The starting design is an antibody Fv, made of a heavy chain (HC) and a light chain (LC) variable domain, modelled against a DUF4314 domain-containing protein from the Terrabacteria group.

Starting design: VH: QVQLVQSGAEVKKPGASVKVSCKASGYLFAYYIMHWVRQAPGQGLEWMGYIIPKLNNIKYNEKFKGKATMTSDTSASTAYMELSSLRSDDTAVYYCARQLNDTPSFDYWGQGTTVTVSS VL: DIVMTQSPSTLSASVGDRVTITCKASQSVGDDLAWYQQKPGKAPKLLISDASTLQSGVPSRFSGSGSGTEFTLTISSLQPDDFATYFCQQYADPTLTFGQGTKLEIK

Target: MLKPGTWVKLIHMSDPYAPVPAGTYGIVTFIDSMGTAHVAWENGSSLGLIPGEDEFEIVADLAEIQGKSTG

This is the structural model for those sequences.
Amino acid sequence: MLKPGTWVKLIHMSDPYAPVPAGTYGIVTFIDSMGTAHVAWENGSSLGLIPGEDEFEIVADLAEIQGKSTG
Amino acid sequence: QVQLVQSGAEVKKPGASVKVSCKASGYLFAYYIMHWVRQAPGQGLEWMGYIIPKLNNIKYNEKFKGKATMTSDTSASTAYMELSSLRSDDTAVYYCARQLNDTPSFDYWGQGTTVTVSS
Amino acid sequence: DIVMTQSPSTLSASVGDRVTITCKASQSVGDDLAWYQQKPGKAPKLLISDASTLQSGVPSRFSGSGSGTEFTLTISSLQPDDFATYFCQQYADPTLTFGQGTKLEIK
Repeated sequence: MLKPGTWVKLIHMSDPYAPVPAGTYGIVTFIDSMGTAHVAWENGSSLGLIPGEDEFEIVADLAEIQGKSTG
Repeated sequence: QVQLVQSGAEVKKPGASVKVSCKASGYLFAYYIMHWVRQAPGQGLEWMGYIIPKLNNIKYNEKFKGKATMTSDTSASTAYMELSSLRSDDTAVYYCARQLNDTPSFDYWGQGTTVTVSS
Repeated sequence: DIVMTQSPSTLSASVGDRVTITCKASQSVGDDLAWYQQKPGKAPKLLISDASTLQSGVPSRFSGSGSGTEFTLTISSLQPDDFATYFCQQYADPTLTFGQGTKLEIK
């Protein structure tokens, strides 16, 4: 279950026009009443995640992000 | 152990600027949301906004847009908040506070920085 | 913004008393509510998150309850260390807001 402060890695957005590429990291900033997770993405986007529609991975170990080269 | 240590008290004249620092230790500074909260004398707590240091992503409470500027230096594990065009009603204690992992509540707070604006 | 209103503003009590502090939200915040304790000259300390979840190291005499628009903080048997100001804070809205505070004084 996503919560504010959770780091995620995007696997797949169901929206084909989403401006966030697969593999992008972000942090959940807010969960709205519709269940959409608002995310601050590394690429500057704030595009929301819809659990159950979009595919993402919860980052359990922050060292994974720390060692990654940012694009 | 998590620790947030803030810069010392400041006395300023109206119209000046002040920059408060908040040095973090004991955790991965860049990856946690850092908030700023103020408390005017005899008043309650007022949320000013946050910064996500890894992303340099910043959200301001609308009330403080144009007054506050939040920045961070991840190499120094330090968050900053600058207040511009100071007025007497900017007199307050300013806290940095780290967001808890799973809720926007604050598990660790700096000791506070008193900013006094007087002529 | 969601307005958080605490009652009472000031509460006088004796060691050993059971005290209850109330926080009301101007619209539903679900369970997205935290309680803080603040002693004079010190930063706030988080006591409770998610309306009722006690933080590690917080004495079990503290409890939180409520959901939606009405919440209570209860201290079952007041200790000398508990005289402080208490704040609620909601996080159901992107703009975070605090209650105005309840000062708990020795009688």

Residues are numbered sequentially along each chain, not by an antibody scheme. All structures and effects here come from computation rather than experiment.

The HC makes most of the contact. In CDR-H1, HC L28, Y31 and Y32 gather around L62 on a target helix, and HC Y31 also reaches target I65 and Q66 while its backbone hydrogen-bonds to target W7. HC I33 and the CDR-H2 residues I52, K54, L55 and N57 cover target strands bearing W7, I27 and A40. In CDR-H3, HC P104 rests against P4 in a target loop, and in CDR-L3, LC P94 meets target F30. Each variant is built on, and compared with, the incumbent, the best design so far.

Q: How does HC D102→G alter the way the binder recognises the target?

A: Predicted recognition is essentially unchanged. The CDR-H3 aspartate only grazes target K3 and P4, whereas glycine makes a backbone-to-backbone hydrogen bond with P4. That bond alone brings no clear gain, and the starting design remains the incumbent.

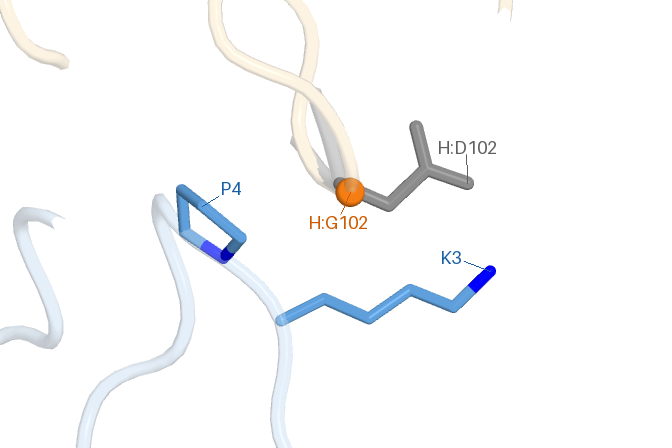
HC D102→G beside target K3 and P4, with the old side chain gray, the new one orange and target residues blue. Here and below, any dashes link polar atoms that lie close in one sampled model; a bond that most other predictions lack is treated as absent in the text.

Q: Would HC N101→V be considered an affinity-maturing change?

A: No, predicted affinity stays flat. This CDR-H3 asparagine brushes target P4, G5 and T6, while valine finds no lasting contact. Those light touches seem to be worth little, and the mutation is set aside.

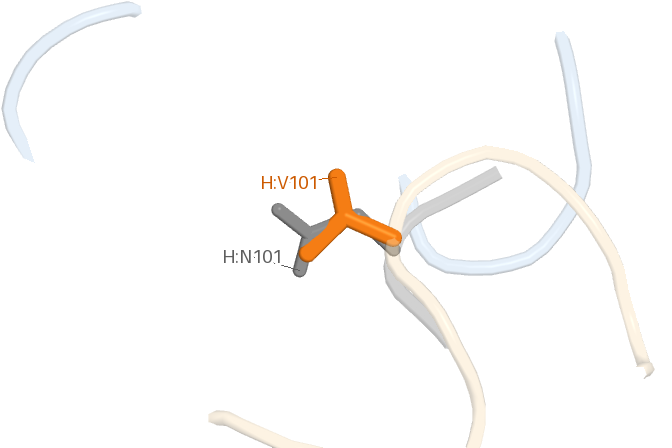
HC N101→V, with no target residue near enough to be drawn.

Q: Could HC N101→V + HC D102→G cost the binder some of its grip on the target?

A: No, the modelled grip tightens. HC G102 again bonds to the backbone of target P4, and HC V101 lightly touches target P4 and G5. Neither mutation helps alone, so they appear to cooperate, perhaps because glycine lets the loop turn while branched valine restrains it. This pair becomes the incumbent.

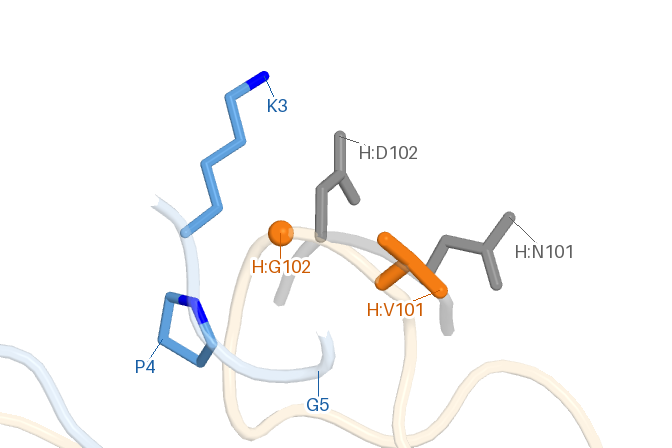
HC N101→V + HC D102→G beside target K3, P4 and G5.

Q: Does HC Y50→L + HC N57→V compromise recognition of the target?

A: Yes, predicted recognition is badly compromised. In CDR-H2, leucine loses the tyrosine's slight contact with target T29, and valine only skims target A40, where asparagine sits snugly. These small losses hardly explain so large a drop, and neither mutation can be singled out.

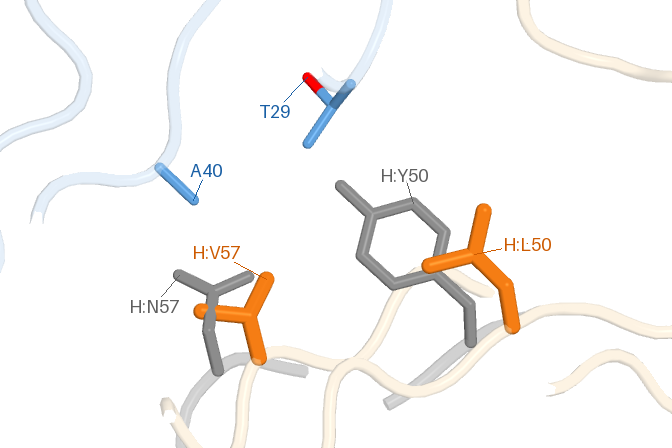
HC Y50→L + HC N57→V with target T29 and A40.

Q: How does HC V101→G + HC G102→Y alter recognition?

A: Recognition is predicted to worsen. Glycine at HC 101 stays in faint contact with the target, much as valine does. Tyrosine leans on target K3, but the backbone bond to target P4 disappears, which looks like a poor trade.

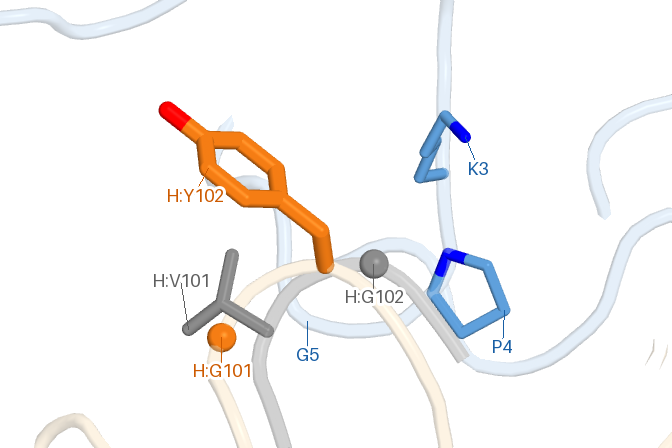
HC V101→G + HC G102→Y near target K3, P4 and G5.

Q: Would HC L55→R + HC V101→I count as affinity maturation?

A: No, it sharply erodes predicted affinity. HC L55 lies against target W7, A40 and E42, but arginine keeps only E42, hydrogen-bonding to its backbone. HC K54 gains a salt bridge to target E42, and isoleucine grazes the same residues as valine. The likeliest reading is that new polar bonds cannot repay the lost hydrophobic packing.

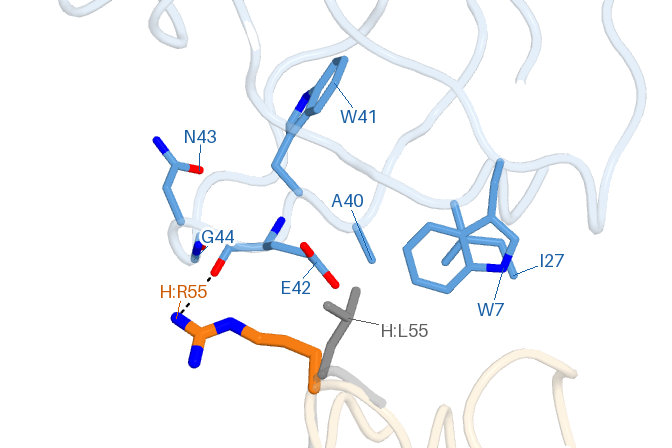
HC L55→R among target W7, I27, A40, E42 and their neighbours.

Q: Could HC I33→L + HC Q99→R cost the binder some grip?

A: Yes, the computed grip loosens greatly. Leucine still meets target I27, and arginine in CDR-H3 presses on target P4, which glutamine only brushes. The contacts do not explain the loss, though altered branching or a bulky, charged side chain may fit poorly.

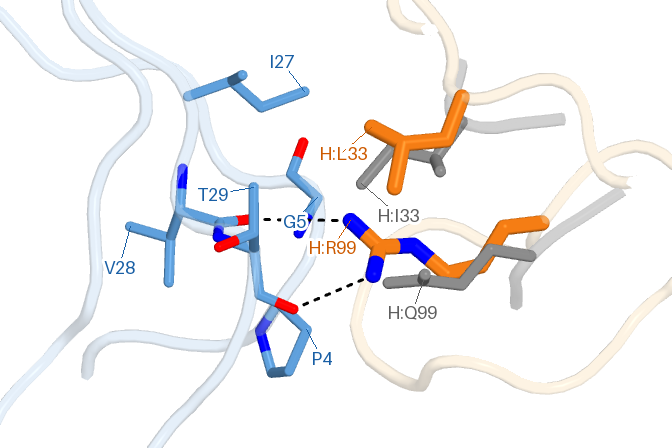
HC I33→L + HC Q99→R with target P4, G5, I27, V28 and T29.

Q: Does HC N57→V + HC V101→T compromise recognition?

A: Yes, recognition suffers in the model. Valine at HC 57 keeps the contact with target A40, and threonine still grazes target P4, though no longer G5. So little changes that the cause is unclear.

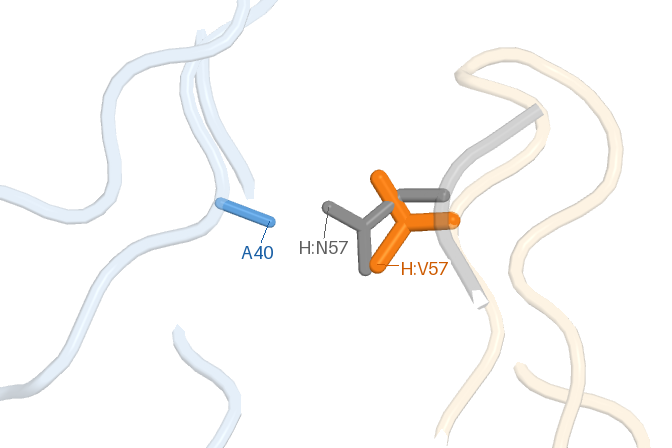
HC N57→V next to target A40.

Q: How does HC G102→M change the way the target is recognised?

A: Predicted recognition worsens. Methionine lies against target K3, and the backbone hydrogen bond with target P4 is lost. Because this mutation comes alone, it shows that glycine matters in the incumbent, probably by allowing a backbone shape that larger residues resist.

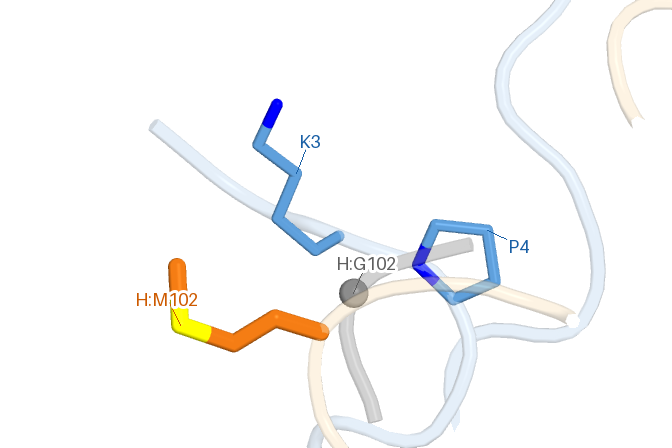
HC G102→M beside target K3 and P4.

Q: Would HC Q99→A + HC V101→F mature affinity?

A: No, expected affinity falls. Phenylalanine reaches target W7, V59 and L62, well beyond valine's light touch, while alanine gives up glutamine's faint contact with target P4 and G5. The added hydrophobic contact does not yield a better design, possibly because CDR-H3 must rearrange to make it.

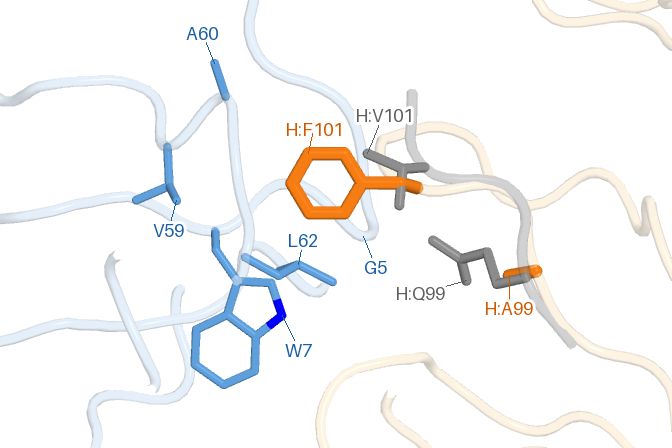
HC Q99→A + HC V101→F near target G5, W7, V59, A60 and L62, with the old binder laid onto the new pose.

Q: Could HC L100→V + LC P94→L loosen the binder's hold?

A: No, the predicted hold stays about as before. Either residue at HC 100 just skims target P4, and leucine at LC 94 covers target F30 as proline does. Both sites seem to tolerate these nonpolar swaps, and the incumbent stands.

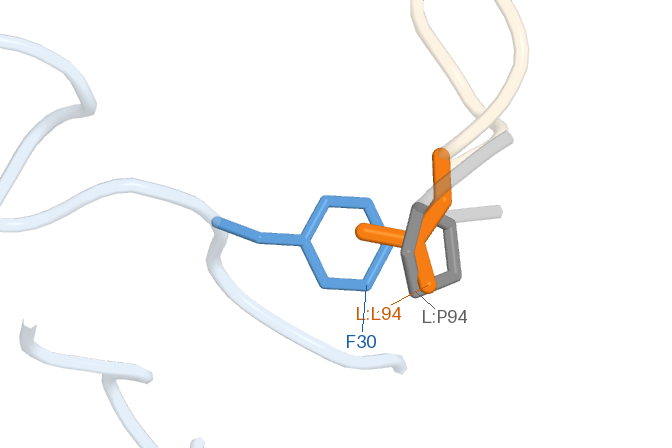
LC P94→L against target F30.

Q: Does HC N57→G + HC V101→A compromise recognition of the target?

A: Yes, computed recognition declines. Glycine loses asparagine's contact with target A40, and alanine grazes only target P4. Trimming these side chains probably removes packing or loop support, but their shares cannot be separated.

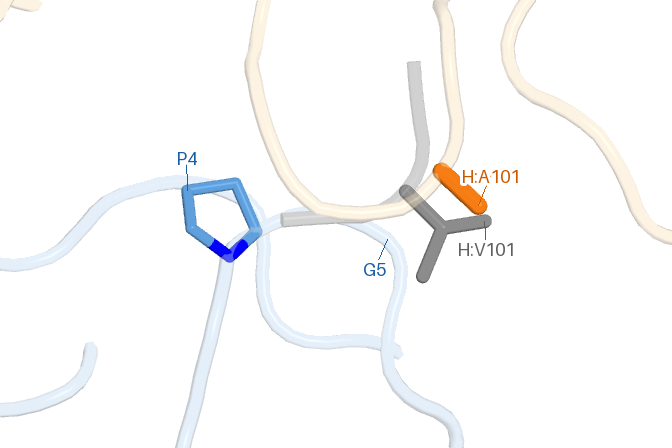
HC V101→A near target P4 and G5.

Q: How does HC P104→F + LC A92→M alter recognition?

A: Modelled recognition worsens. Phenylalanine keeps proline's contact with target P4 and adds T29, while methionine, like alanine, only brushes target F30. No lost contact accounts for this, although either larger side chain could crowd its surroundings.

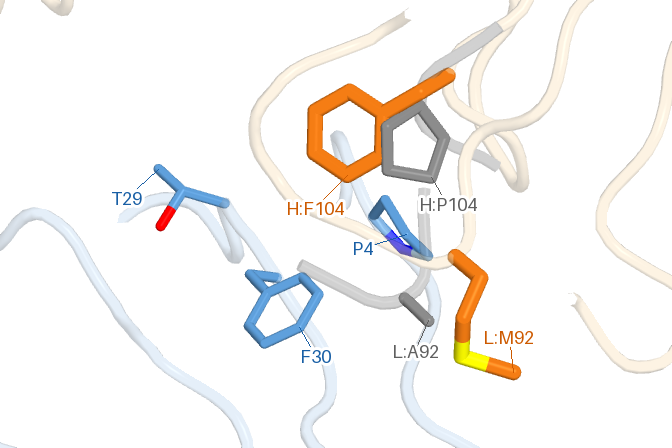
HC P104→F + LC A92→M with target P4, T29 and F30.

Q: Would HC L28→T + LC D93→F be an affinity-maturing change?

A: No, it erodes predicted affinity. Threonine gives up leucine's contact with target L62 and merely grazes Q66, while LC 93 stays at the fringe of target F30. Lost hydrophobic packing against the helix is a plausible cause, though the two mutations cannot be separated.

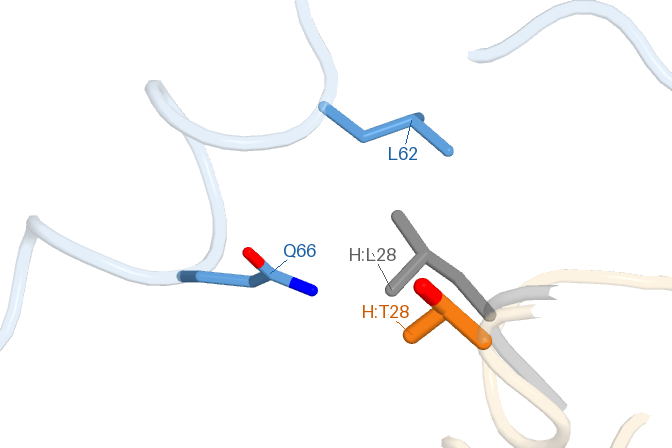
HC L28→T beside target L62 and Q66.

Q: Could HC K54→F + HC G102→D cost the binder some grip?

A: Yes, the modelled grip loosens. Phenylalanine keeps target W7 and adds I65 and S69, but aspartate forfeits the backbone bond to target P4. Breaking up the valine and glycine pair may be explanation enough, so phenylalanine's own effect is unknown.

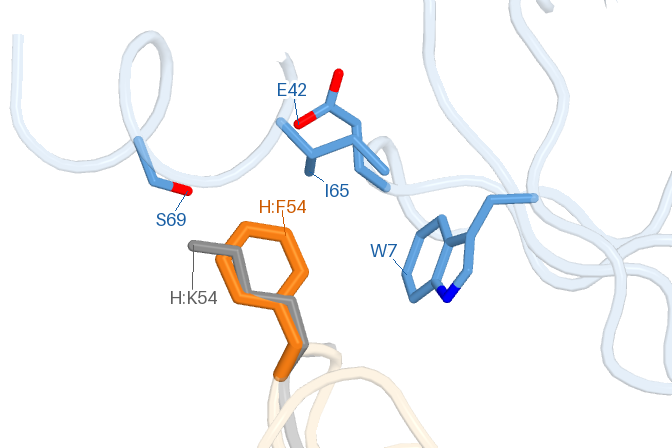
HC K54→F with target W7, E42, I65 and S69.

Q: Does HC Y31→L + HC K54→R compromise recognition?

A: No, predicted recognition improves. Leucine lets go of target Q66 but retains W7, L62 and I65, along with the backbone bond. Where lysine meets only target W7, arginine also reaches I65, K68 and T70, forms a salt bridge with E42 and hydrogen-bonds to the backbones of I65 and K68. Its broad, charged tip suits such a network, though neither mutation is tested alone. Both pass into the new incumbent.

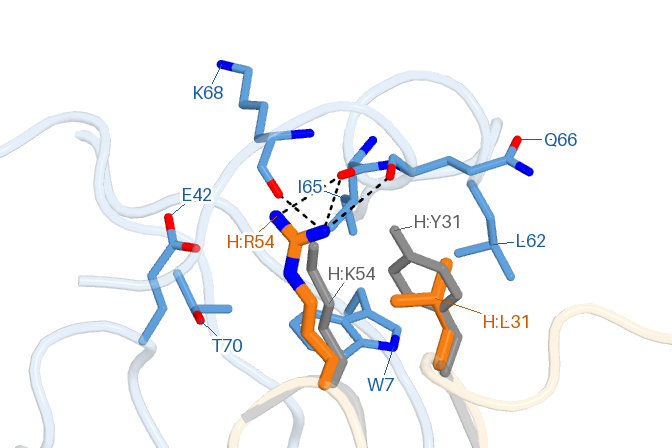
HC Y31→L + HC K54→R among target W7, E42, L62, I65, Q66, K68 and T70.

Q: How does HC Y32→H + HC I52→F alter recognition?

A: Predicted recognition worsens greatly. In the incumbent, HC Y32 rests on target L62 and HC I52 on target I27. The variant cannot be placed reliably on the target, so there are no new contacts to interpret.

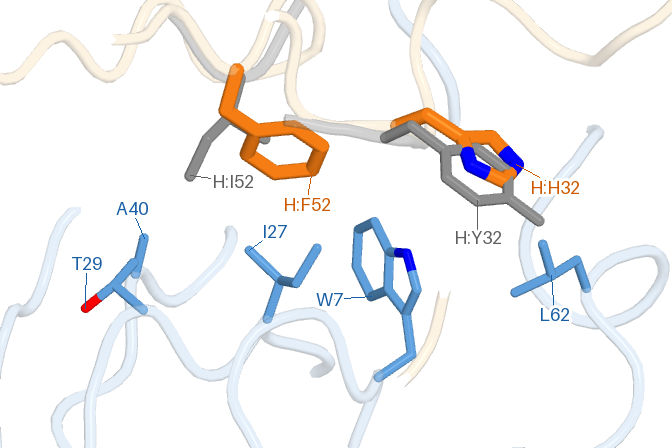
HC Y32→H + HC I52→F with target W7, I27, T29, A40 and L62.

Q: Would HC P104→I be considered an affinity-maturing change?

A: Yes, it is predicted to mature affinity. Isoleucine keeps proline's contact with target P4, and HC Y50 now settles against target T29. Replacing the rigid ring may let neighbouring loops seat more closely. The mutation is kept.

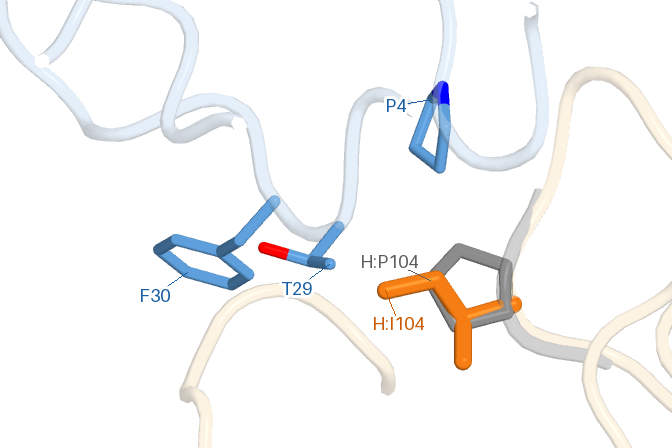
HC P104→I near target P4, T29 and F30.

The best design overall carries HC Y31→L + HC K54→R + HC N101→V + HC D102→G + HC P104→I. It is predicted to bind far better than the start, with a confidently modelled interface.

Final design: VH: QVQLVQSGAEVKKPGASVKVSCKASGYLFALYIMHWVRQAPGQGLEWMGYIIPRLNNIKYNEKFKGKATMTSDTSASTAYMELSSLRSDDTAVYYCARQLVGTISFDYWGQGTTVTVSS VL: DIVMTQSPSTLSASVGDRVTITCKASQSVGDDLAWYQQKPGKAPKLLISDASTLQSGVPSRFSGSGSGTEFTLTISSLQPDDFATYFCQQYADPTLTFGQGTKLEIK

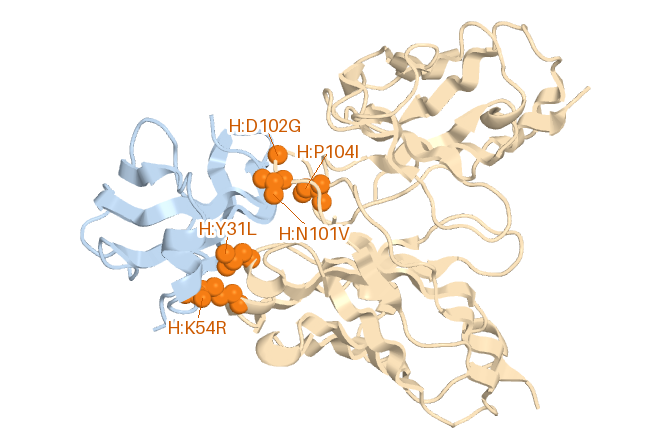
The whole final complex, with the target pale blue, the binder pale orange and side chains that differ from the start as orange spheres.

What, then, does this target want? The predictions favor hydrophobic cover for its helix and strands: HC L28, L31 and Y32 around target L62, isoleucines at HC 33 and 52 on target I27, and HC L55 across target W7 and A40. HC Y50 and N57 meet target T29 and A40, and proline or leucine appears to serve at LC 94 against target F30. The predictions also favor arginine at HC 54, alongside HC L31, linking target E42 to the backbone of target I65 and K68. At the target's P4 loop, they prefer HC V101 and G102 together, with isoleucine at HC 104.

They weigh against replacing HC G102 and, less certainly because those mutations come in pairs, against a charge at HC 55 or 99, an aromatic ring at HC 52, or smaller side chains at HC 28, 50 and 57. Extra contacts alone do not assure better predicted binding, particularly when existing packing or a backbone hydrogen bond is given up.